The target was a chorismate mutase from the Terrabacteria group, an enzyme that converts chorismate to prephenate. The modelled site combined a helical stretch near its C-terminus, an exposed loop and a few strand residues, including arginines.

Target sequence: MNNLRVHAVRGATTTKEDSEQEVLKETKRLLESVCDRNQITDEHQVISIFFTTTKDLQSCFPARAARKLGWTNTALMCAQEIDVEGAITKCIRIMIHYYSHLNHKPEPVYLNEAQSLRPDLNK

The binder was an antibody Fv with a heavy chain (HC) and a light chain (LC).

Starting design: VH: QVQLQQSGPRLVRPSQTLSLTCAISGDSVSDTEDWWSWIRQSPSRGLEWLGRTYYTDKWWNDYAVSVKSRITVNPDTSRNQFTLQLNSVTPEDTALYYCARDGGTEERVTFYYWGQGTLVTVSS VL: QSALTQPASVSGSPGQSITISCTGTSSDIGKWDSVTWYQQHPDKAPKVLLYYVDNRLSGVSSRFSGSKSGNTASLTISGLQAEDQADYHCSSFATGRLYVFGGGTKLTVL

Modelled complex:
């Protein structure tokens, strides 16, 4: 008998510039990749999605990408990352809390420049 | 405040192993947010990244292709330091060697913190 | 090995502006925005000036600015001062090689 449990998974990506089009495009790519890698196929599996952007991304809320994907009932929150000197720039991060089977292992996704944050994941 | 202090011999004979140590204060070598690199500088090659060590769920290494067959970078958590070993050295390995903190996930300008440098001469 | 290409030397007079170029390929500067500029005075370790192309560390004068176009990154120093006399290095992330550096540029302030 497999019981459902709460899991959490992270993902990150970057944009080439601060524009609504770039933010929505890259957030959509990130959400789709994380969901595919973790077999999240139904909004009812998802408890919440937290989005952060670095200070230099101000063109729109990345959470709009989730709404455009049809996630109309999911709790979404956007925040700004702590503005620490030297941090990666133009970066969008997500954290998804979701239900899956007990034996599921969350697989994080790092795209574009954010790949430098987890060099171990590309080995 | 993070500080990196280097130690090790300044003269090494050809075919021997070059060994250097970088002691860390103000940070931990096992911090999952930090990566620890060795870089060298010579008049003919300029700055050259050699390799790094870092911890996530286990210890990882990345090495430059040019030295991959001869290099080892190891952490020492009990002494809060990391080491460089470069085997089978030749005079072309004569350089000023630096340790440096590499960037990470939370913040970190790539190679913001540097050790003081150790000039290593390889000669017979 | 394939270092990023910088001019060996550049000079300028106090008050002038100078630009130091850093040219790579489509696998490093052309692809990645992880471009860092360093200042190195004699007998000192390099110190970061700019990161991610054009972001100044706090405490770095606004006289230092950066840009990137295609495979070339540029450091511009305006209002040259005597203390700007130093070696300047660039670095970039590089696909398959992790980090590559330029050969360095010696800036002389006349």
């Amino acid at each position: 008998m497999n019981n459902l449990r709460v899991h959490a998974v992270r993902g990150a990506t970057t944009t080439k510039e601060d524009s609504e089009q770039e933010v929505l495009k890259e957030t959509k790519r990130l959400l789709e990749s994380v969901c595919d890698r973790n077999q999240i196929t139904d909004e009812h599996q998802v408890i919440s999605i937290f989005f952060t952007t670095t200070k230099d991304l101000q063109s729109c809320f990345p959470a709009r990408a989730a709404r455009k994907l049809g996630w109309t009932n999911t709790a979404l929150m956007c925040a700004q990352e702590i503005d620490v000197e030297g941090a990666i720039t133009k970066c969008i991060r997500i954290m998804i809390h979701y239900y899956s089977h007990l034996n599921h292992k969350p697989e994080p996704v790092y795209l574009n420049e954010a790949q430098s944050l987890r060099p171990d994941l590309n080995k | 405040q993070v500080q990196l202090q280097q130690s090790g011999p300044r003269l090494v004979r050809p075919s021997q192993t070059l060994s250097l140590t970088c002691a860390i204060s103000g940070d931990s070598v096992s911090d999952t947010e930090d990566w620890w690199s060795w870089i060298r500088q010579s008049p003919s090659r300029g700055l050259e990244w050699l390799g790094r060590t870092y911890y996530t769920d286990k210890w990882w290494n990345d090495y430059a292709v040019s030295v991959k067959s001869r290099i080892t970078v190891n952490p020492d958590t009990s002494r809060n330091q990391f080491t460089l070993q470069l085997n089978s050295v030749t005079p072309e390995d004569t350089a000023l060697y630096y340790c440096a903190r590499d960037g990470g996930t939370e913040e970190r300008v790539t190679f913001y913190y540097w050790g003081q440098g150790t000039l290593v001469t390889v000669s017979s | 090995q394939s270092a990023l290409t910088q001019p060996a030397s550049v000079s300028g007079s106090p008050g002038q502006s100078i630009t130091i170029s850093c040219t790579g390929t489509s696998s490093d500067i052309g692809k990645w925005d992880s471009v860092t500029w360093y200042q190195q005075h004699p007998d000192k370790a390099p110190k970061v000036l700019l990161y991610y192309v054009d972001n100044r560390l706090s405490g770095v004068s606004s006289r230092f600015s950066g840009s990137k176009s295609g495979n070339t990154a540029s450091l511009t120093i305006s209002g040259l001062q005597a203390e700007d006399q130093a070696d300047y290095h660039c670095s970039s992330f590089a696909t398959g090689r992790l980090y590559v550096f330029g050969g360095g540029t010696k800036l002389t302030v006349l």

Numbering is sequential along each chain, and binder residues carry an HC or LC label. All the structures and effects on binding below came from computation, not from experiments.

In the starting model, HC Trp35 and CDR-H2 gathered around target Pro119, Asp120 and Lys123. CDR-L1 met target Glu113, while CDR-L2 and its neighbours lay along the target loop from Glu85 to Thr89. Each mutant was compared with the current lead, initially this starting design.

With LC Y52I, predicted affinity decreased. LC Tyr52, in CDR-L2, had rested against target Ile88 and Thr89, whereas the isoleucine mutant could not be placed reliably. A flat ring may cover this stretch of loop better than a short, branched side chain.

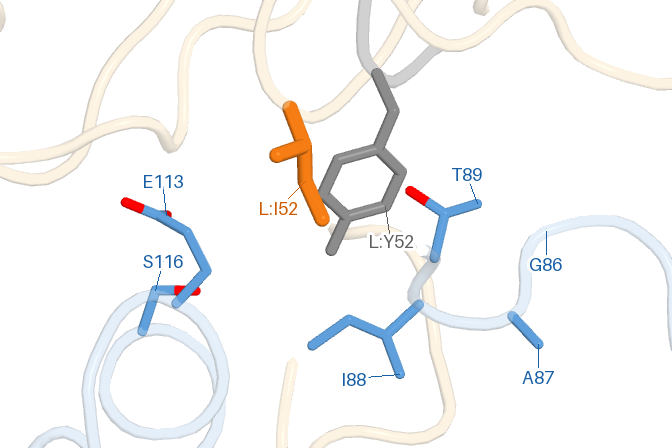
LC Y52I near target Ile88 and Thr89, with the old side chain in gray, the new one in orange and target residues in blue. In every panel, a dashed line is a polar contact in that particular model; the text follows the consensus of the predictions, so the two can differ.

HC T105D, in CDR-H3, underperformed in silico. The threonine had only grazed target Leu117 and Arg118, and the aspartate's position was uncertain. An acid near an arginine can look attractive, but proximity does not guarantee a salt bridge. Such faint contacts did not explain the loss.

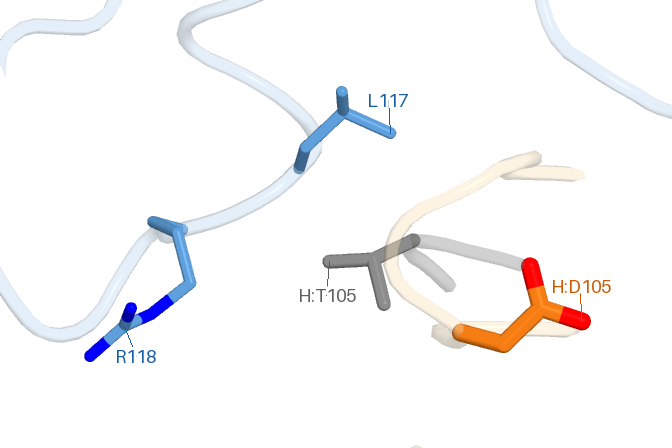
HC T105D beside target Leu117 and Arg118.

Predicted affinity fell with HC V109Y. This CDR-H3 valine had sat against target Gly86, and the mutant gave no dependable binding geometry. Because glycine lets a partner come right up to the backbone, there may have been too little room for tyrosine.

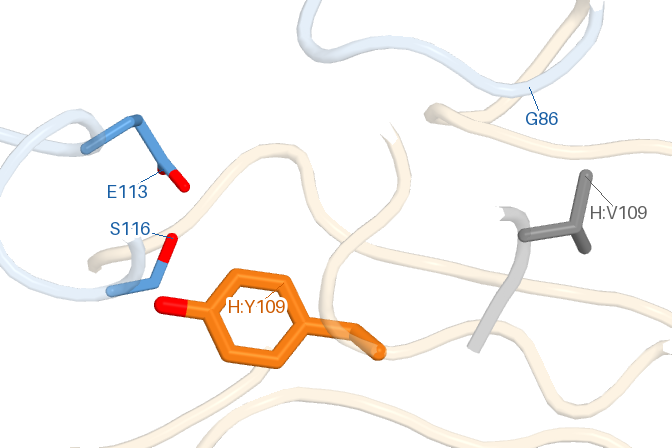
HC V109Y laid onto the earlier design's pose, with target Gly86, Glu113 and Ser116.

HC R52N, in CDR-H2, lowered predicted affinity. The arginine had leaned on target Pro119, a reminder that long charged side chains also offer packing surface. Asparagine may have been too short to do the same, although the mutant's model was too uncertain to tell.

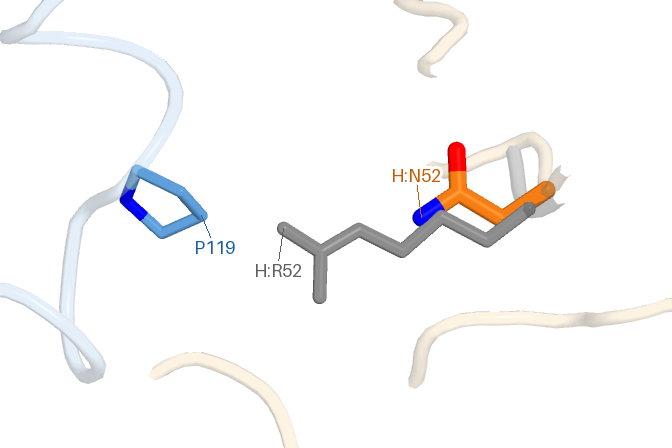
HC R52N next to target Pro119.

HC R108K probably decreased predicted affinity. The CDR-H3 arginine had made only glancing contact with target Gly86, and the lysine could not be located with confidence. The charge was conserved, and the contacts offered no clear explanation.

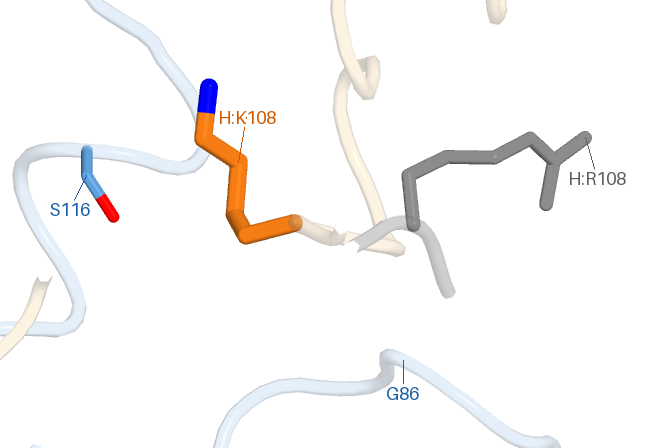
HC R108K with target Gly86 and Ser116.

The LC W32Y mutant underperformed in silico, so the starting design remained the current lead. In CDR-L1, LC Trp32 had lain against target Glu113. No trustworthy arrangement emerged for tyrosine, whose smaller ring may have covered less of the glutamate than the indole did.

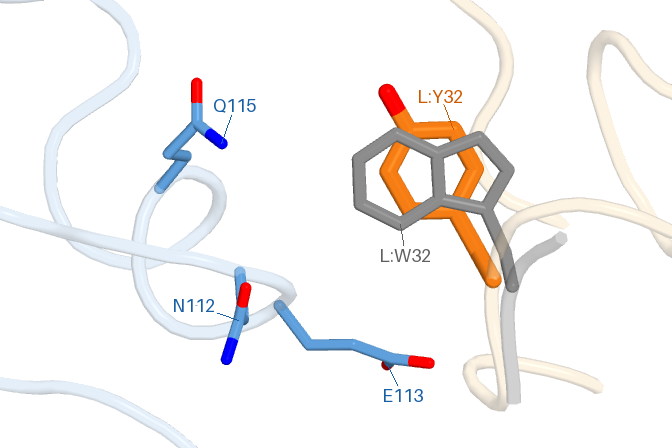
LC W32Y near target Asn112, Glu113 and Gln115.

With HC E107Y, predicted affinity rose, and the edit was carried forward. The CDR-H3 glutamate had scarcely reached target Gly86 and Ala87, whereas tyrosine packed against target Val84 and Ala87. An aromatic ring plausibly suited these small nonpolar side chains better than a carboxylate, which is costly to remove from water. Elsewhere, HC Glu106 gained a backbone hydrogen bond to target Arg93, and LC Tyr52 gained contact with target Ala87, so part of the benefit may have been indirect.

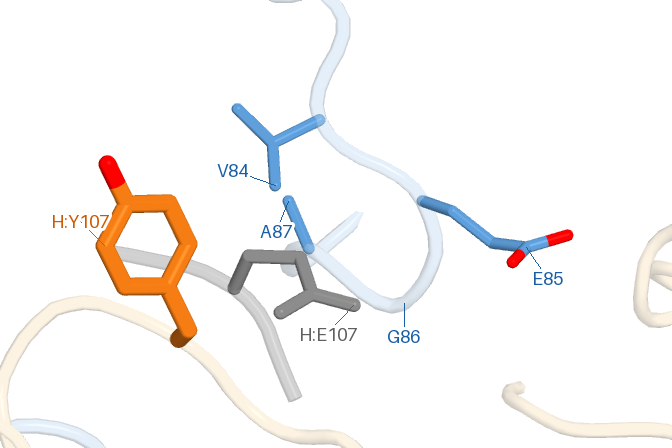
HC E107Y along target Val84, Glu85, Gly86 and Ala87.

HC Y54R sent predicted affinity far below that of the current lead. The CDR-H2 tyrosine had packed against target Pro119, and the arginine mutant had no convincing bound arrangement. Aromatic faces pair well with proline rings, an interaction that a flexible, charged side chain may have been unable to replace.

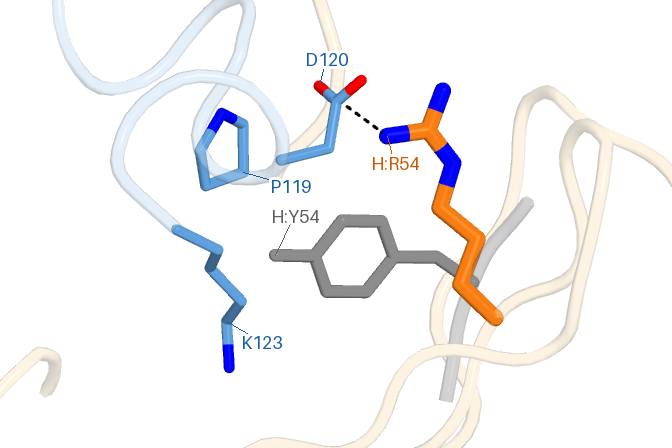
HC Y54R with target Pro119, Asp120 and Lys123.

HC E106W underperformed by a wide margin in silico. In the current lead, this CDR-H3 glutamate formed salt bridges with target Arg10 and Arg93, along with its backbone hydrogen bond to the latter. The tryptophan mutant could not be positioned reliably. Putting a bulky neutral ring here probably deprived the arginines of their counter-charge and may also have crowded the site.

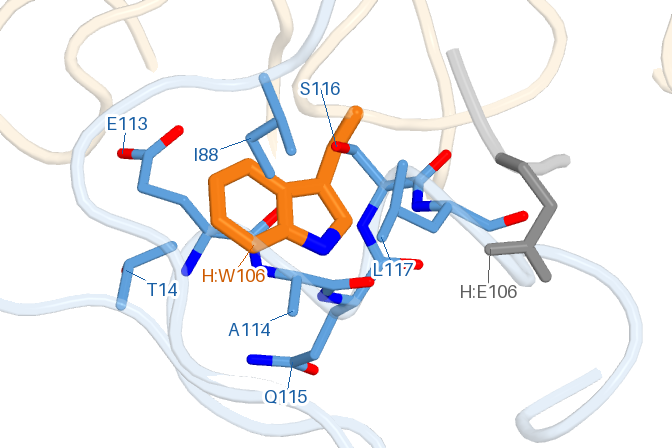
HC E106W laid onto the earlier design's pose, with target Thr14, Ile88 and Glu113 through Leu117.

HC E106D increased predicted affinity and joined HC E107Y in the current lead. Aspartate kept the salt bridges to target Arg10 and Arg93, while the backbone hydrogen bond to Arg93 gave way to a main-chain pairing with target Leu117. In addition, HC Tyr107 now met target Glu81, LC Tyr51 met target Glu85, and LC Asp33 formed a salt bridge with target Lys90. Carrying the same charge on a side chain one methylene shorter may have let the surfaces settle closer together.

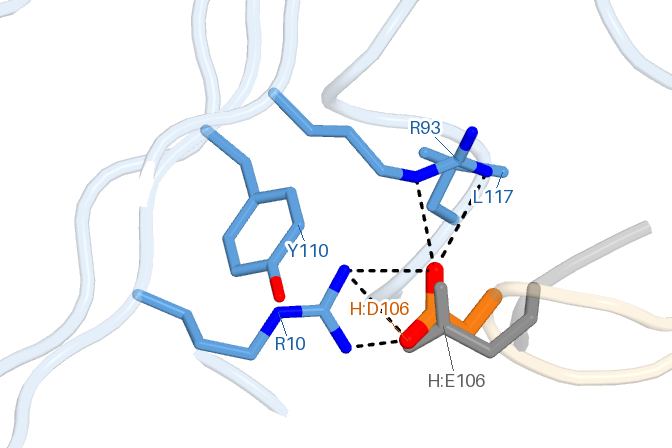
HC E106D among target Arg10, Arg93, Tyr110 and Leu117.

When LC Y52I was tried on the HC E107Y + E106D background, predicted affinity fell sharply. The tyrosine here spanned target Ala87, Ile88 and Thr89, and isoleucine again yielded no credible placement. Losses on both backgrounds suggested that hydrophobicity alone could not stand in for the broad tyrosine side chain.

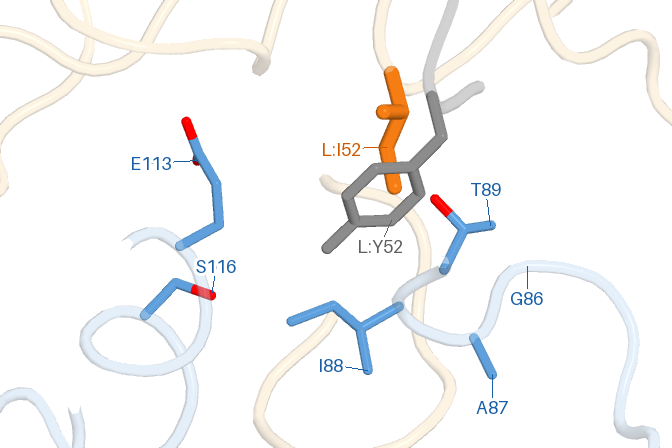
LC Y52I beside target Ala87, Ile88 and Thr89.

HC Y54L brought a large decrease in predicted affinity. The tyrosine's contact with target Pro119 had no reliable counterpart in the poorly defined mutant complex. Since leucine is nonpolar, the earlier loss with arginine was unlikely to be only a matter of introducing charge.

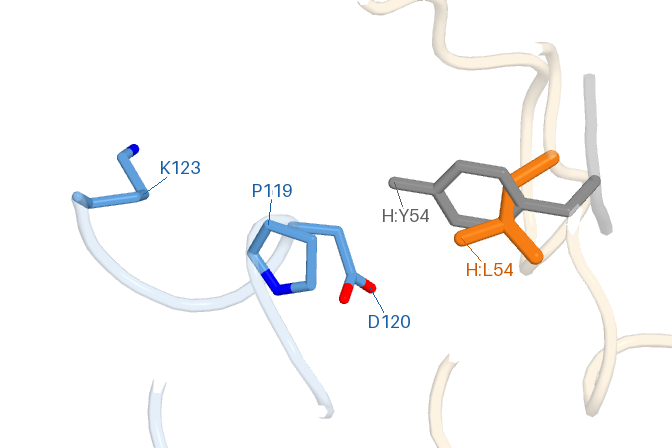
HC Y54L near target Pro119, Asp120 and Lys123.

The HC Y54F mutant greatly underperformed in silico, and tyrosine was retained. Phenylalanine still packed against target Pro119 and also touched target Asp120, so the contacts did not account for the result. Taken with arginine and leucine, it suggested that both the ring and its hydroxyl could matter, although no hydrogen bond from that hydroxyl to the target was seen.

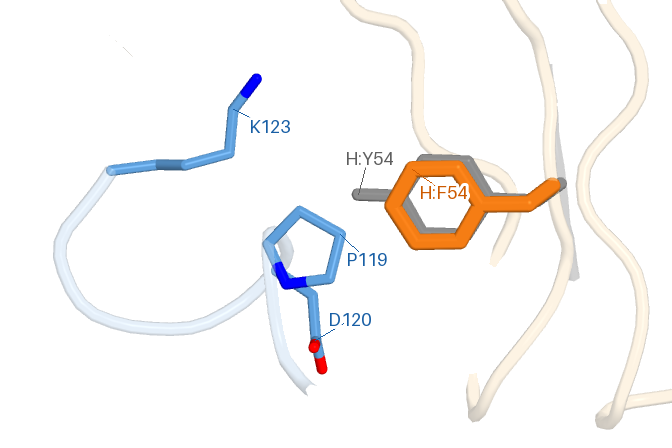
HC Y54F alongside target Pro119, Asp120 and Lys123.

LC R97Y, in CDR-L3, outperformed the current lead in silico and was kept. The arginine had touched target Pro119 and hydrogen-bonded to its backbone, but it also sat near the positive charge of target Lys123. Tyrosine packed across target Gln115, Ser116 and Pro119 and hydrogen-bonded to Gln115. Broader coverage and relief of charge repulsion probably outweighed the loss of the arginine's hydrogen bond and of another between LC Ser34 and target Glu113.

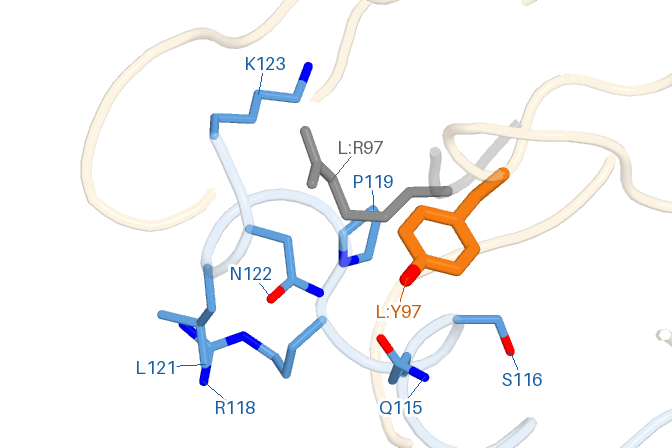
LC R97Y with target Gln115, Ser116, Pro119 and Lys123.

The best design in the series was HC E106D + HC E107Y + LC R97Y. Its predicted affinity was far above that of the start, and its interface was modelled with moderate confidence.

Final design: VH: QVQLQQSGPRLVRPSQTLSLTCAISGDSVSDTEDWWSWIRQSPSRGLEWLGRTYYTDKWWNDYAVSVKSRITVNPDTSRNQFTLQLNSVTPEDTALYYCARDGGTDYRVTFYYWGQGTLVTVSS VL: QSALTQPASVSGSPGQSITISCTGTSSDIGKWDSVTWYQQHPDKAPKVLLYYVDNRLSGVSSRFSGSKSGNTASLTISGLQAEDQADYHCSSFATGYLYVFGGGTKLTVL

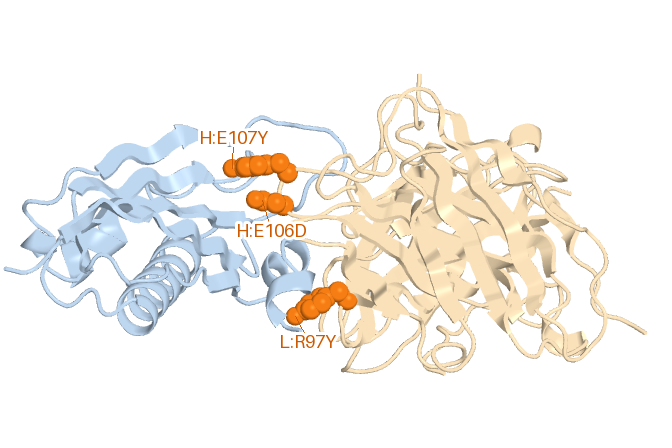
The whole final complex, with the target in pale blue, the binder in pale orange and side chains that differ from the start as orange spheres.

For this target, the predictions favored an acid at HC 106 facing target Arg10 and Arg93, with aspartate preferred to glutamate. They also favored tyrosines, able both to pack and to hydrogen-bond, at HC 107 and LC 97. In the final model, HC Tyr107 lay against target Glu81 and Arg93 and bonded to Glu81, while LC Tyr97 covered the helical surface at target Gln115, Ser116 and Pro119.

Around these, the predictions favored keeping LC Tyr52 on the target's Ala87 to Thr89 segment, compact HC Val109 by target Gly86, and LC Trp32 against target Glu113. HC Tyr54 and HC Arg52 were also preferred to their replacements, though neither was a clear contact in the final model. Polar links from HC Thr56, HC Asp62 and LC Ser58 to target Asp120, Lys123 and Glu85, respectively, persisted but were never varied.

The edits to avoid, on this computed evidence, were those that shrank the contacting aromatics, put a large ring at HC 106 or HC 109, or added an acid at HC 105. Even conservative swaps deserved caution, since removing just the hydroxyl of HC Tyr54 carried a large predicted cost.